Interviewer: The target is a bacterial carrier domain-containing protein.

Target sequence: MDTLGEIKKIIMELLDLEDDPITPDTYLIKELGAESIDLLELAVAINSRFKIAVKDEDIFLTRFRLYLTEATQKGMDNAPYIAGKYPHLTNGRIAEIITHISEGPQLKVKDLVSYITNQSKGA

Starting minibinder sequence: SARARLYALVEKIKAKIGPGMSLHEQAVAYIRMLKLVKKAGMPPDDYEKLEREVVPKVLELMRKMQ

Structure prediction before any mutation:
């Protein structure tokens, strides 16, 4: 199964995109303009197409800033703390998100692929 | 008024969503309803209120699909 290819098809269909280049590094919100309702529809589509449990708050990283604040308040290292909450993200990706967190939403296509891959392993 | 017509449309769509549809179909129908009324110009405050009502229903349907 070509997870990236399937995700591209779903995104293009949901956002009415035809010729937009979509890569693993494409931002869903910042570049493709996905709104919260589009993300919810995407979660439903992923659940159905890949036959996996999808927790919208986990796949879309909606609590990332909350976890970052929690790590600081507890005096814990940010990346290990956040990796415990999002086991599908690498430490490198978490560090990248932290670096850019003040620039707006950080959700990328590859984060969806990582989530799907991780959820498929945990079956 | 335009606002009243949008709410009447919402109620008509909601009345069609039920156990005669699969859980997936119900979830999609709710989502498509939200997209429709937003495109039709529902005022932002009304849309947010409707979204807060509907999104938990979609999440519950997703839980049942698992």
């Amino acid at each position: 199964m070509d997870t990236l290819g399937e995700i591209k098809k779903i995104i293009m269909e949901l956002l009415d995109l035809e010729d937009d280049p979509i890569t693993p590094d494409t931002y869903l919100i910042k570049e493709l303009g996905a709104e919260s309702i589009d993300l919810l529809e995407l979660a439903v589509a992923i659940n159905s197409r890949f036959k996996i449990a999808v927790k919208d708050e986990d796949i879309f990283l909606t609590r990332f800033r909350l976890y970052l604040t929690e790590a600081t308040q507890k005096g814990m290292d940010n990346a290990p703390y956040i990796a415990g909450k999002y086991p599908h993200l690498t430490n490198g990706r978490i560090a990248e998100i932290i670096t850019h967190i003040s620039e707006g939403p950080q959700l990328k296509v590859k984060d969806l692929v990582s989530y799907i891959t991780n959820q498929s392993k945990g079956a | 008024s335009a606002r009243a017509r949008l709410y009447a449309l919402v109620e008509k769509i909601k009345a069609k969503i039920g156990p005669g549809m699969s859980l997936h179909e119900q979830a999609v129908a709710y989502i498509r309803m939200l997209k429709l009324v937003k495109k039709a110009g529902m005022p932002p405050d009304d849309y947010e209120k409707l979204e807060r009502e509907v999104v938990p229903k979609v999440l519950e349907l997703m839980r049942k699909m698992q």

Designer: All structures and binding effects here are computed predictions that only experiments could confirm.

Interviewer: What does the binder substitution K38->Q do?

Designer: K38, on helix 2, forms a salt bridge with target E35. Predicted affinity is essentially unchanged, and lysine stays. Glutamine only grazes target E35 and I37, while the backbone of binder M62 gains a hydrogen bond to target N47. This salt bridge appears dispensable.

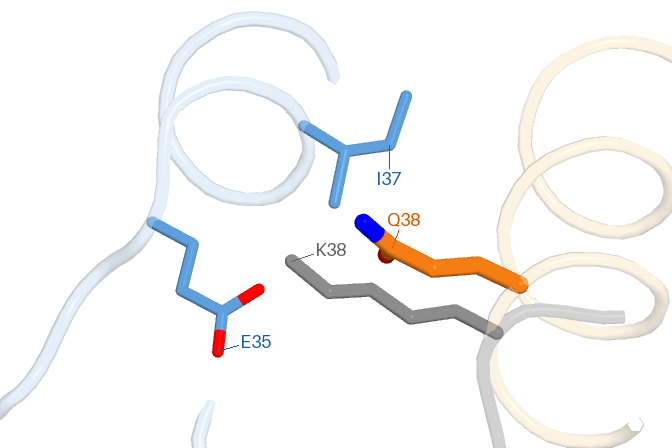
Binder K38->Q near target E35 and I37, with the old side chain gray, the new one orange and target residues blue. Dashes in these pictures mark polar contacts in a single prediction; the description keeps to bonds found in a majority of the models.

Interviewer: How about V28->M together with Q66->N?

Designer: V28, on helix 2, hardly reaches target V44. Q66, at the binder's tail, rests against target A53 and hydrogen-bonds to the V54 backbone. The pair is predicted to bind more tightly and is carried forward. Methionine lies against target E41 and V44, while asparagine keeps A53 and hydrogen-bonds to N47 instead. Either the fuller packing or the new bond could be responsible.

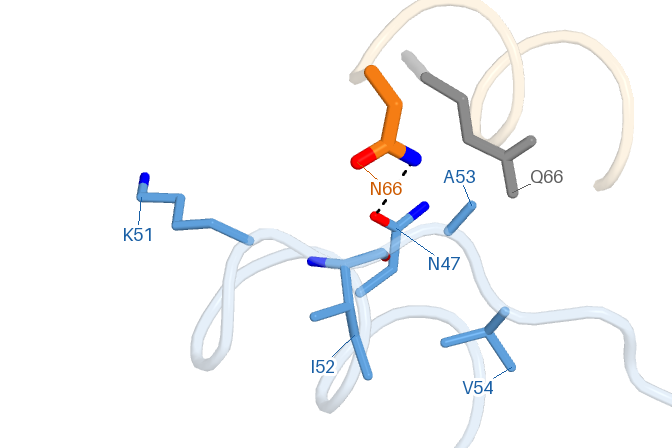
Binder Q66->N beside target N47, A53 and V54.

Interviewer: And K35->H with V58->Q?

Designer: K35, on helix 2, touches target I37 and forms salt bridges with D38 and E41. V58, on helix 3, meets target L40. Computed binding goes down sharply, so neither substitution is kept. No reliable bound structure emerges, but losing a positive charge and making a nonpolar contact polar could both hurt.

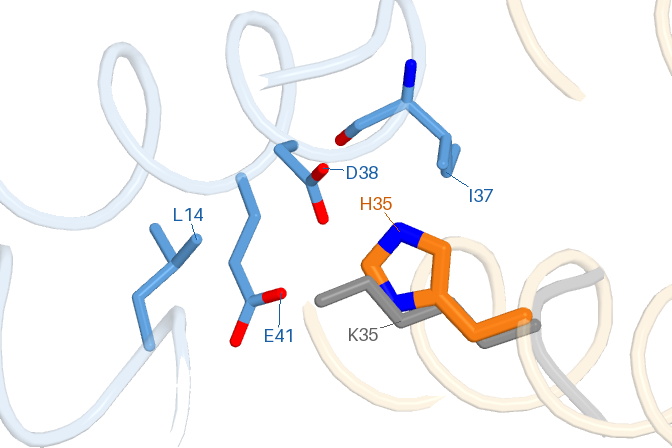
Binder K35->H, overlaid on the earlier design's pose, near target I37, D38 and E41.

Interviewer: What happens with N66->D?

Designer: N66 hydrogen-bonds to target N47 and touches A53. Aspartate is disfavored by the calculation and dropped. It keeps both interactions, so the contacts don't explain the result.

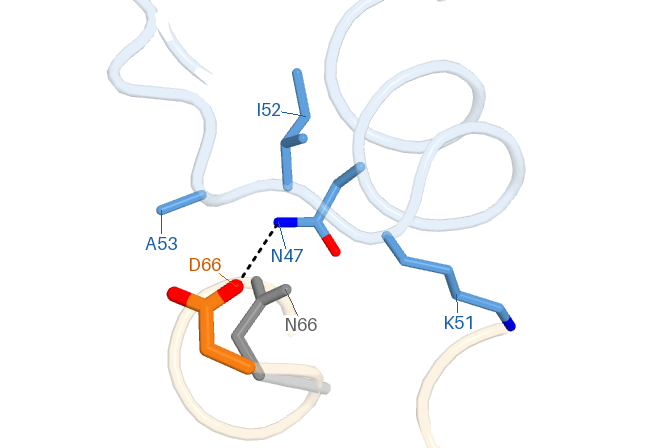
Binder N66->D beside target N47 and A53.

Interviewer: What about V58->F?

Designer: V58 sits against target L40. The variant is predicted to bind worse, so valine remains. Phenylalanine reaches target L40 and V44, binder H24 picks up V44, and binder N66 engages target V54. However, binder A27 and I31 both lose V44, suggesting that the ring displaces existing packing.

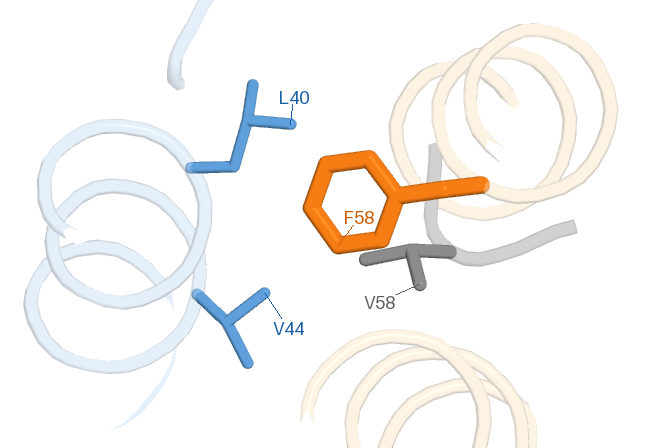
Binder V58->F with target L40 and V44.

Interviewer: How do M28->N and I31->V fare together?

Designer: Both sit on helix 2, where M28 covers target E41 and V44, and I31 spans target I37, L40, E41 and V44. Predicted affinity decreases greatly, and the pair is discarded. Asparagine only skims methionine's partners, and valine no longer reaches V44. Shortening both side chains probably leaves this surface poorly covered.

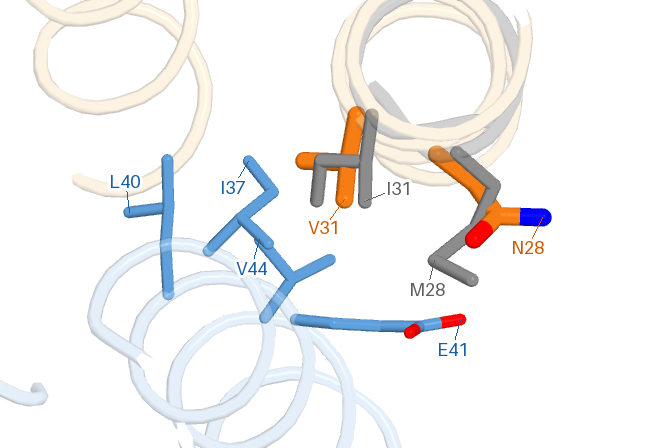
Binder I31->V and M28->N facing target I37, L40, E41 and V44.

Interviewer: What does K35->M do by itself?

Designer: K35 lies along target I37 and pairs with D38 and E41. The methionine version is predicted to bind more weakly, so lysine stays. The I37 contact survives but the salt bridges go, and a bridge gained between binder R32 and target E41 apparently cannot compensate. That points to a need for positive charge at position 35 itself.

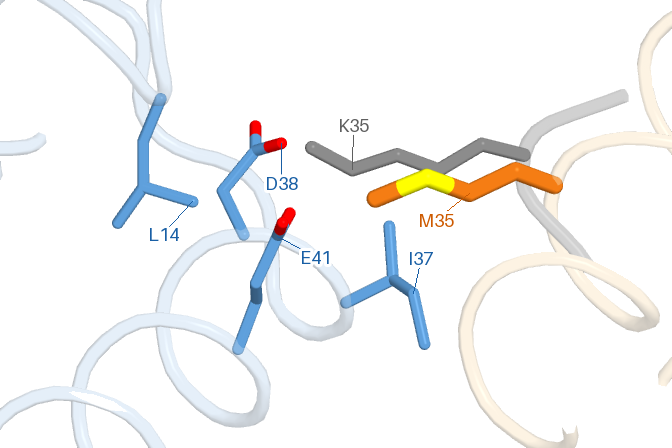
Binder K35->M near target I37, D38 and E41.

Interviewer: This round combines K38->E and V55->I. What happens?

Designer: K38 pairs with target E35, and V55, on helix 3, contacts target L40. The calculation strongly disfavors the combination, and it is set aside. Glutamate puts a negative charge near E35, and isoleucine scarcely meets L40, although binder M28 gains target A45. Repulsion could explain why glutamate differs from the tolerated glutamine, but poorer packing at 55 may also contribute.

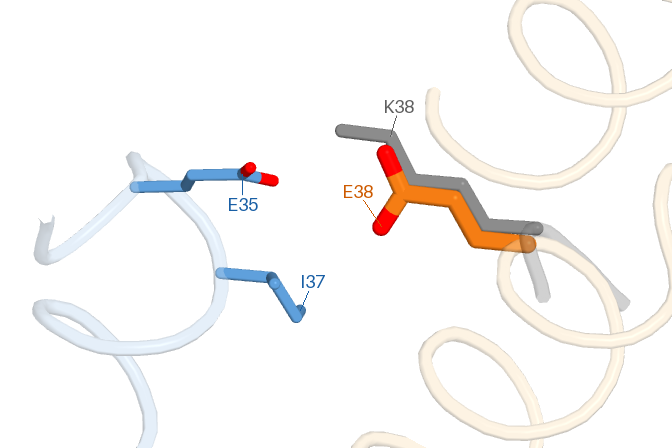
Binder K38->E near target E35 and I37.

Interviewer: And I31->W?

Designer: I31 nestles among target I37, L40, E41 and V44. With tryptophan, the design is predicted to bind far worse, so isoleucine is retained. The variant cannot be placed on the target with confidence. The bulky ring is probably too large for this central position.

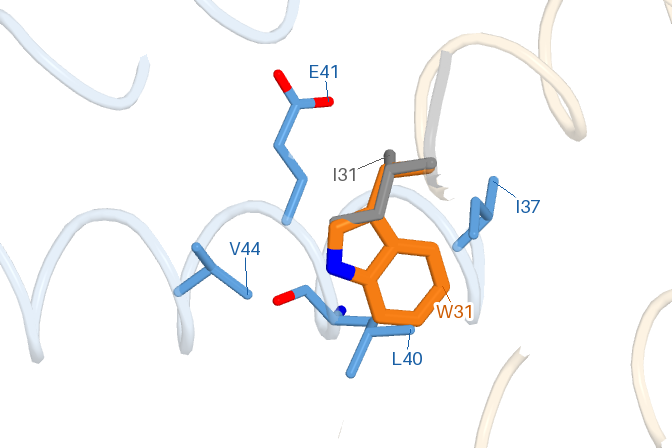
Binder I31->W, superimposed on the earlier design's pose, with target I37, L40, E41 and V44.

Interviewer: What comes of H24->Y?

Designer: H24, on helix 2, touches target S48. Computed binding goes up, making this the best design so far. Tyrosine keeps S48 and adds V44. Binder M28, M62 and M65 gain target A45, N47 and V44 respectively, while binder I31 loses V44. The larger ring plausibly covers more nonpolar surface at this end of the target helix.

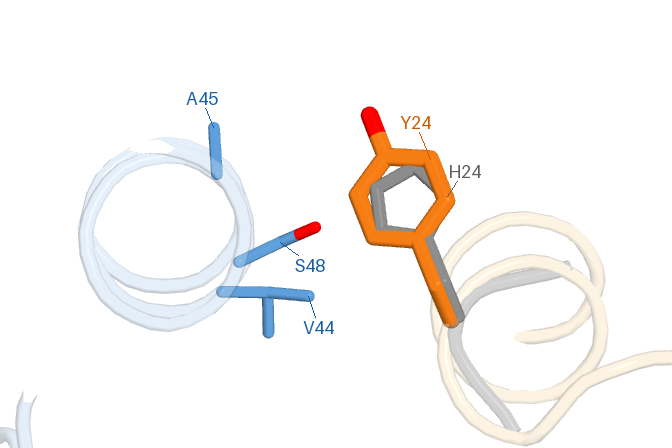
Binder H24->Y beside target V44, A45 and S48.

Interviewer: What about K12->R?

Designer: K12, on helix 1, has no consistent contact with the target. Predicted affinity holds about level, and lysine stays. Arginine makes no lasting contact either, as one might expect from a swap that preserves charge away from the interface.

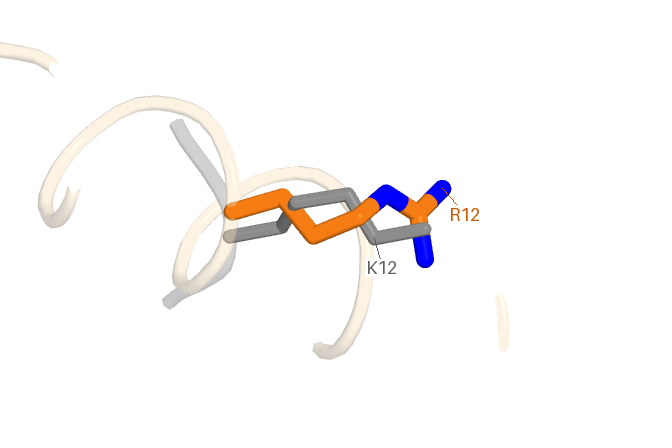
Binder K12->R, with no target residue close enough to draw.

Interviewer: And N66->Q, restoring the starting residue?

Designer: N66 now hydrogen-bonds to target N47 and the A53 backbone, and also rests against A53. Computed binding hardly moves, so asparagine remains. Glutamine preserves those interactions and adds packing and a backbone hydrogen bond at target I52. Either neutral amide seems to suit the tail, and the extra contacts bring no evident benefit.

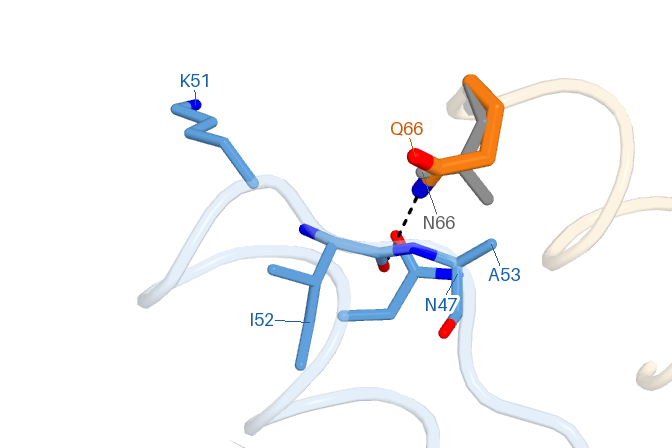
Binder N66->Q with target N47, I52 and A53.

Interviewer: How does R32->H with M62->L turn out?

Designer: R32, on helix 2, only brushes target E41 at this stage. M62, on helix 3, lies against target A43, V44 and N47, and its backbone hydrogen-bonds to N47. Predicted affinity increases, and both substitutions join the best design so far. Histidine hydrogen-bonds to E41, and leucine keeps methionine's packing without the backbone bond. Binder L59 gains target L40 and D56, binder N66 bonds to the target's V54 backbone, and binder M65 loses target S48. Helix 3 may sit more snugly, but neither substitution can be credited alone.

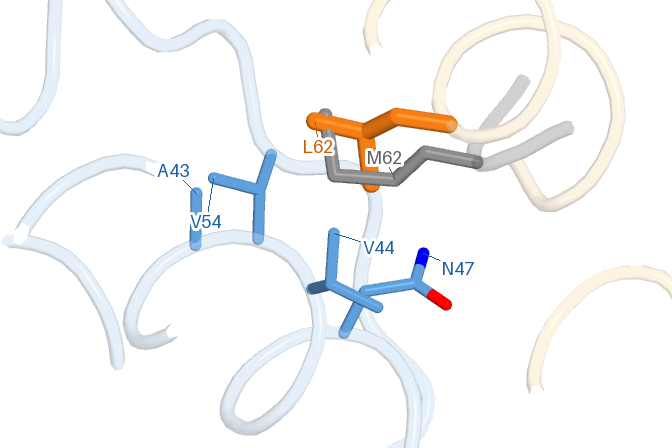
Binder M62->L among target A43, V44, N47 and V54.

Interviewer: What does Y24->F do?

Designer: Y24 lies over target V44 and S48. The calculation has no clear preference, so tyrosine is kept. Phenylalanine touches the same residues, though binder M28 loses target A45. The ring therefore seems to matter more than its hydroxyl.

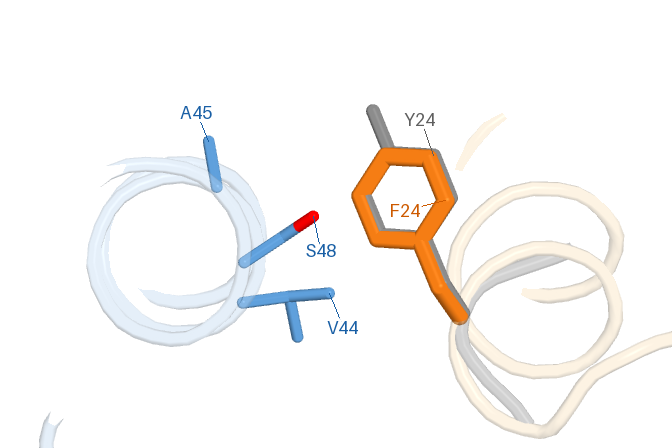
Binder Y24->F beside target V44, A45 and S48.

Interviewer: And Y24->S combined with K35->E?

Designer: Y24 covers target V44 and S48, while K35 meets target I37 and bridges to D38 and E41. This variant is predicted to bind much more weakly and is dropped. Its placement is too uncertain to assign contacts. Serine removes the ring and glutamate would face an acidic patch, so both are plausible causes.

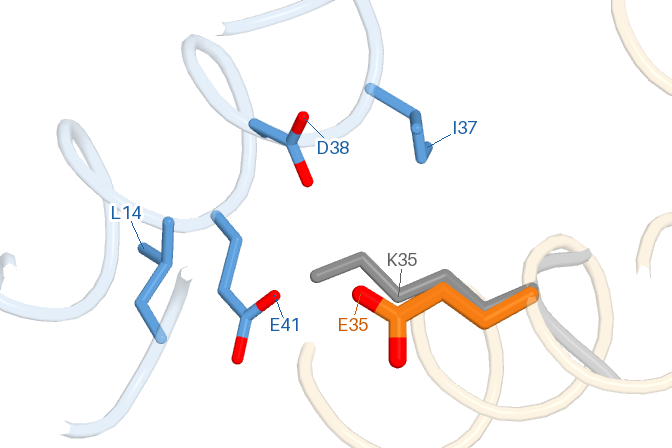
Binder K35->E, overlaid on the earlier design's pose, near target I37, D38 and E41.

Interviewer: What about L34->G with K35->M?

Designer: These helix 2 neighbors both touch target I37, and K35 also pairs with target D38 and E41. Computed binding goes down steeply, and neither substitution is adopted. There is no dependable model of the complex. Beyond the lost charge, glycine removes a nonpolar side chain and may loosen the helix.

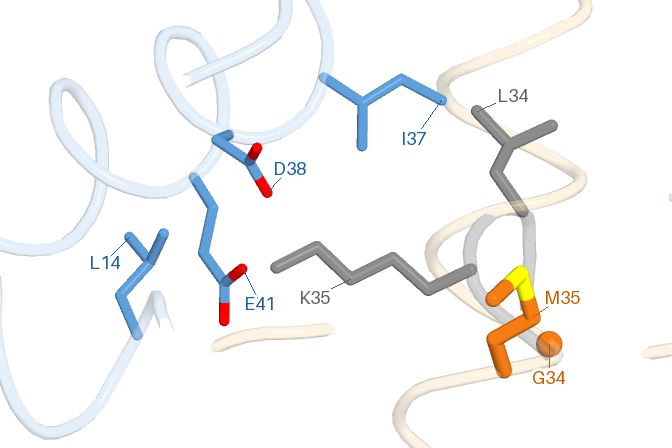
Binder K35->M and L34->G with target L14, I37, D38 and E41.

Interviewer: How do Y24->K and N66->Q fare?

Designer: Y24 contacts target V44 and S48. N66 touches target A53 and hydrogen-bonds to N47 and the V54 backbone. Predicted affinity decreases, so the best design so far stands. Lysine touches and hydrogen-bonds to S48 but misses V44, and glutamine keeps only A53. Glutamine was tolerated earlier, which casts suspicion on the missing ring, although here the tail loses its hydrogen bonds too.

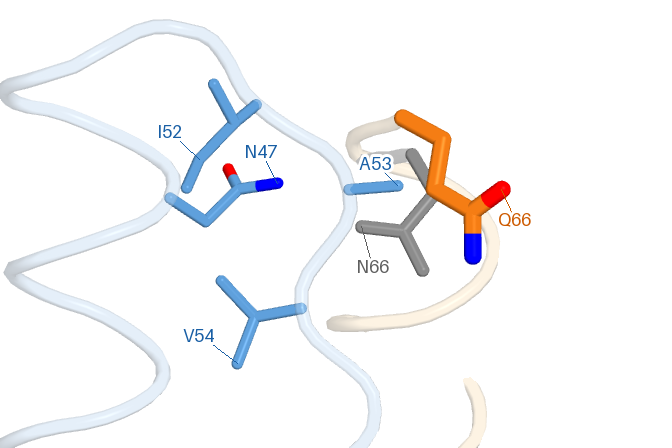
Binder N66->Q near target N47, I52, A53 and V54.

Interviewer: And L34->Y with K35->M?

Designer: L34 and K35 both rest on target I37, with the lysine bridging to target D38 and E41. The pair is heavily disfavored by the calculation and left out. Both new residues still touch I37, but those bridges vanish. Binder M28 loses target A45, binder I31 loses target L40, and binder H32 loses its bond to E41, despite a new salt bridge from binder K39 to target D16. Tyrosine's bulk may shift the helix, compounding the loss of charge.

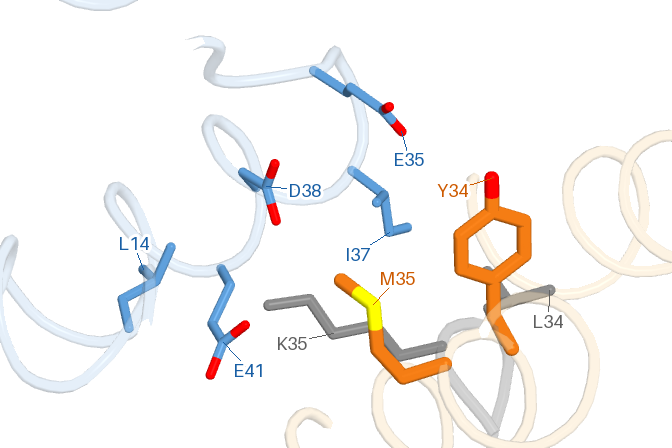
Binder K35->M and L34->Y with target E35, I37, D38 and E41.

Interviewer: Which design is best overall?

Designer: It carries H24->Y, V28->M, R32->H, M62->L and Q66->N, and is predicted to bind far more tightly than the starting design, with a confidently modelled interface.

Final sequence: SARARLYALVEKIKAKIGPGMSLYEQAMAYIHMLKLVKKAGMPPDDYEKLEREVVPKVLELLRKMN

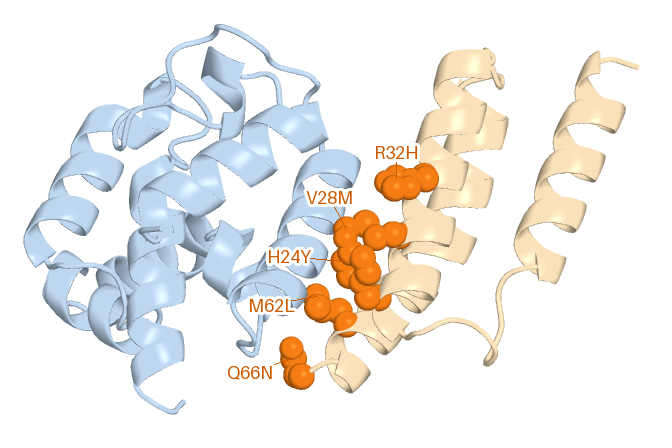
The whole final complex, with the target pale blue, the binder pale orange and side chains that differ from the start as orange spheres.

Interviewer: So what does this target want from a binder?

Designer: The predictions favor well-fitted nonpolar packing along target I37, L40 and V44. On binder helix 2, that means an aromatic ring at 24, either tyrosine or phenylalanine, alongside A27, M28, I31 and L34. Helix 3 completes the surface with V55, V58, L59, L62 and M65.

Beside that patch, they favor lysine at binder position 35, facing target D38 and E41. Binder H32 adds a hydrogen bond to E41, though its own contribution is not isolated. Position 38 accepts lysine or glutamine near target E35, and position 66 suits a neutral amide near target N47 and A53.

The predictions argue against large aromatics at binder positions 31 and 58, removing the charge at 35, and aspartate at 66. Less certainly, because the evidence comes from paired substitutions, they also discourage acidic residues at 35 or 38, tyrosine at 34, and smaller or more polar side chains across the binder's nonpolar face.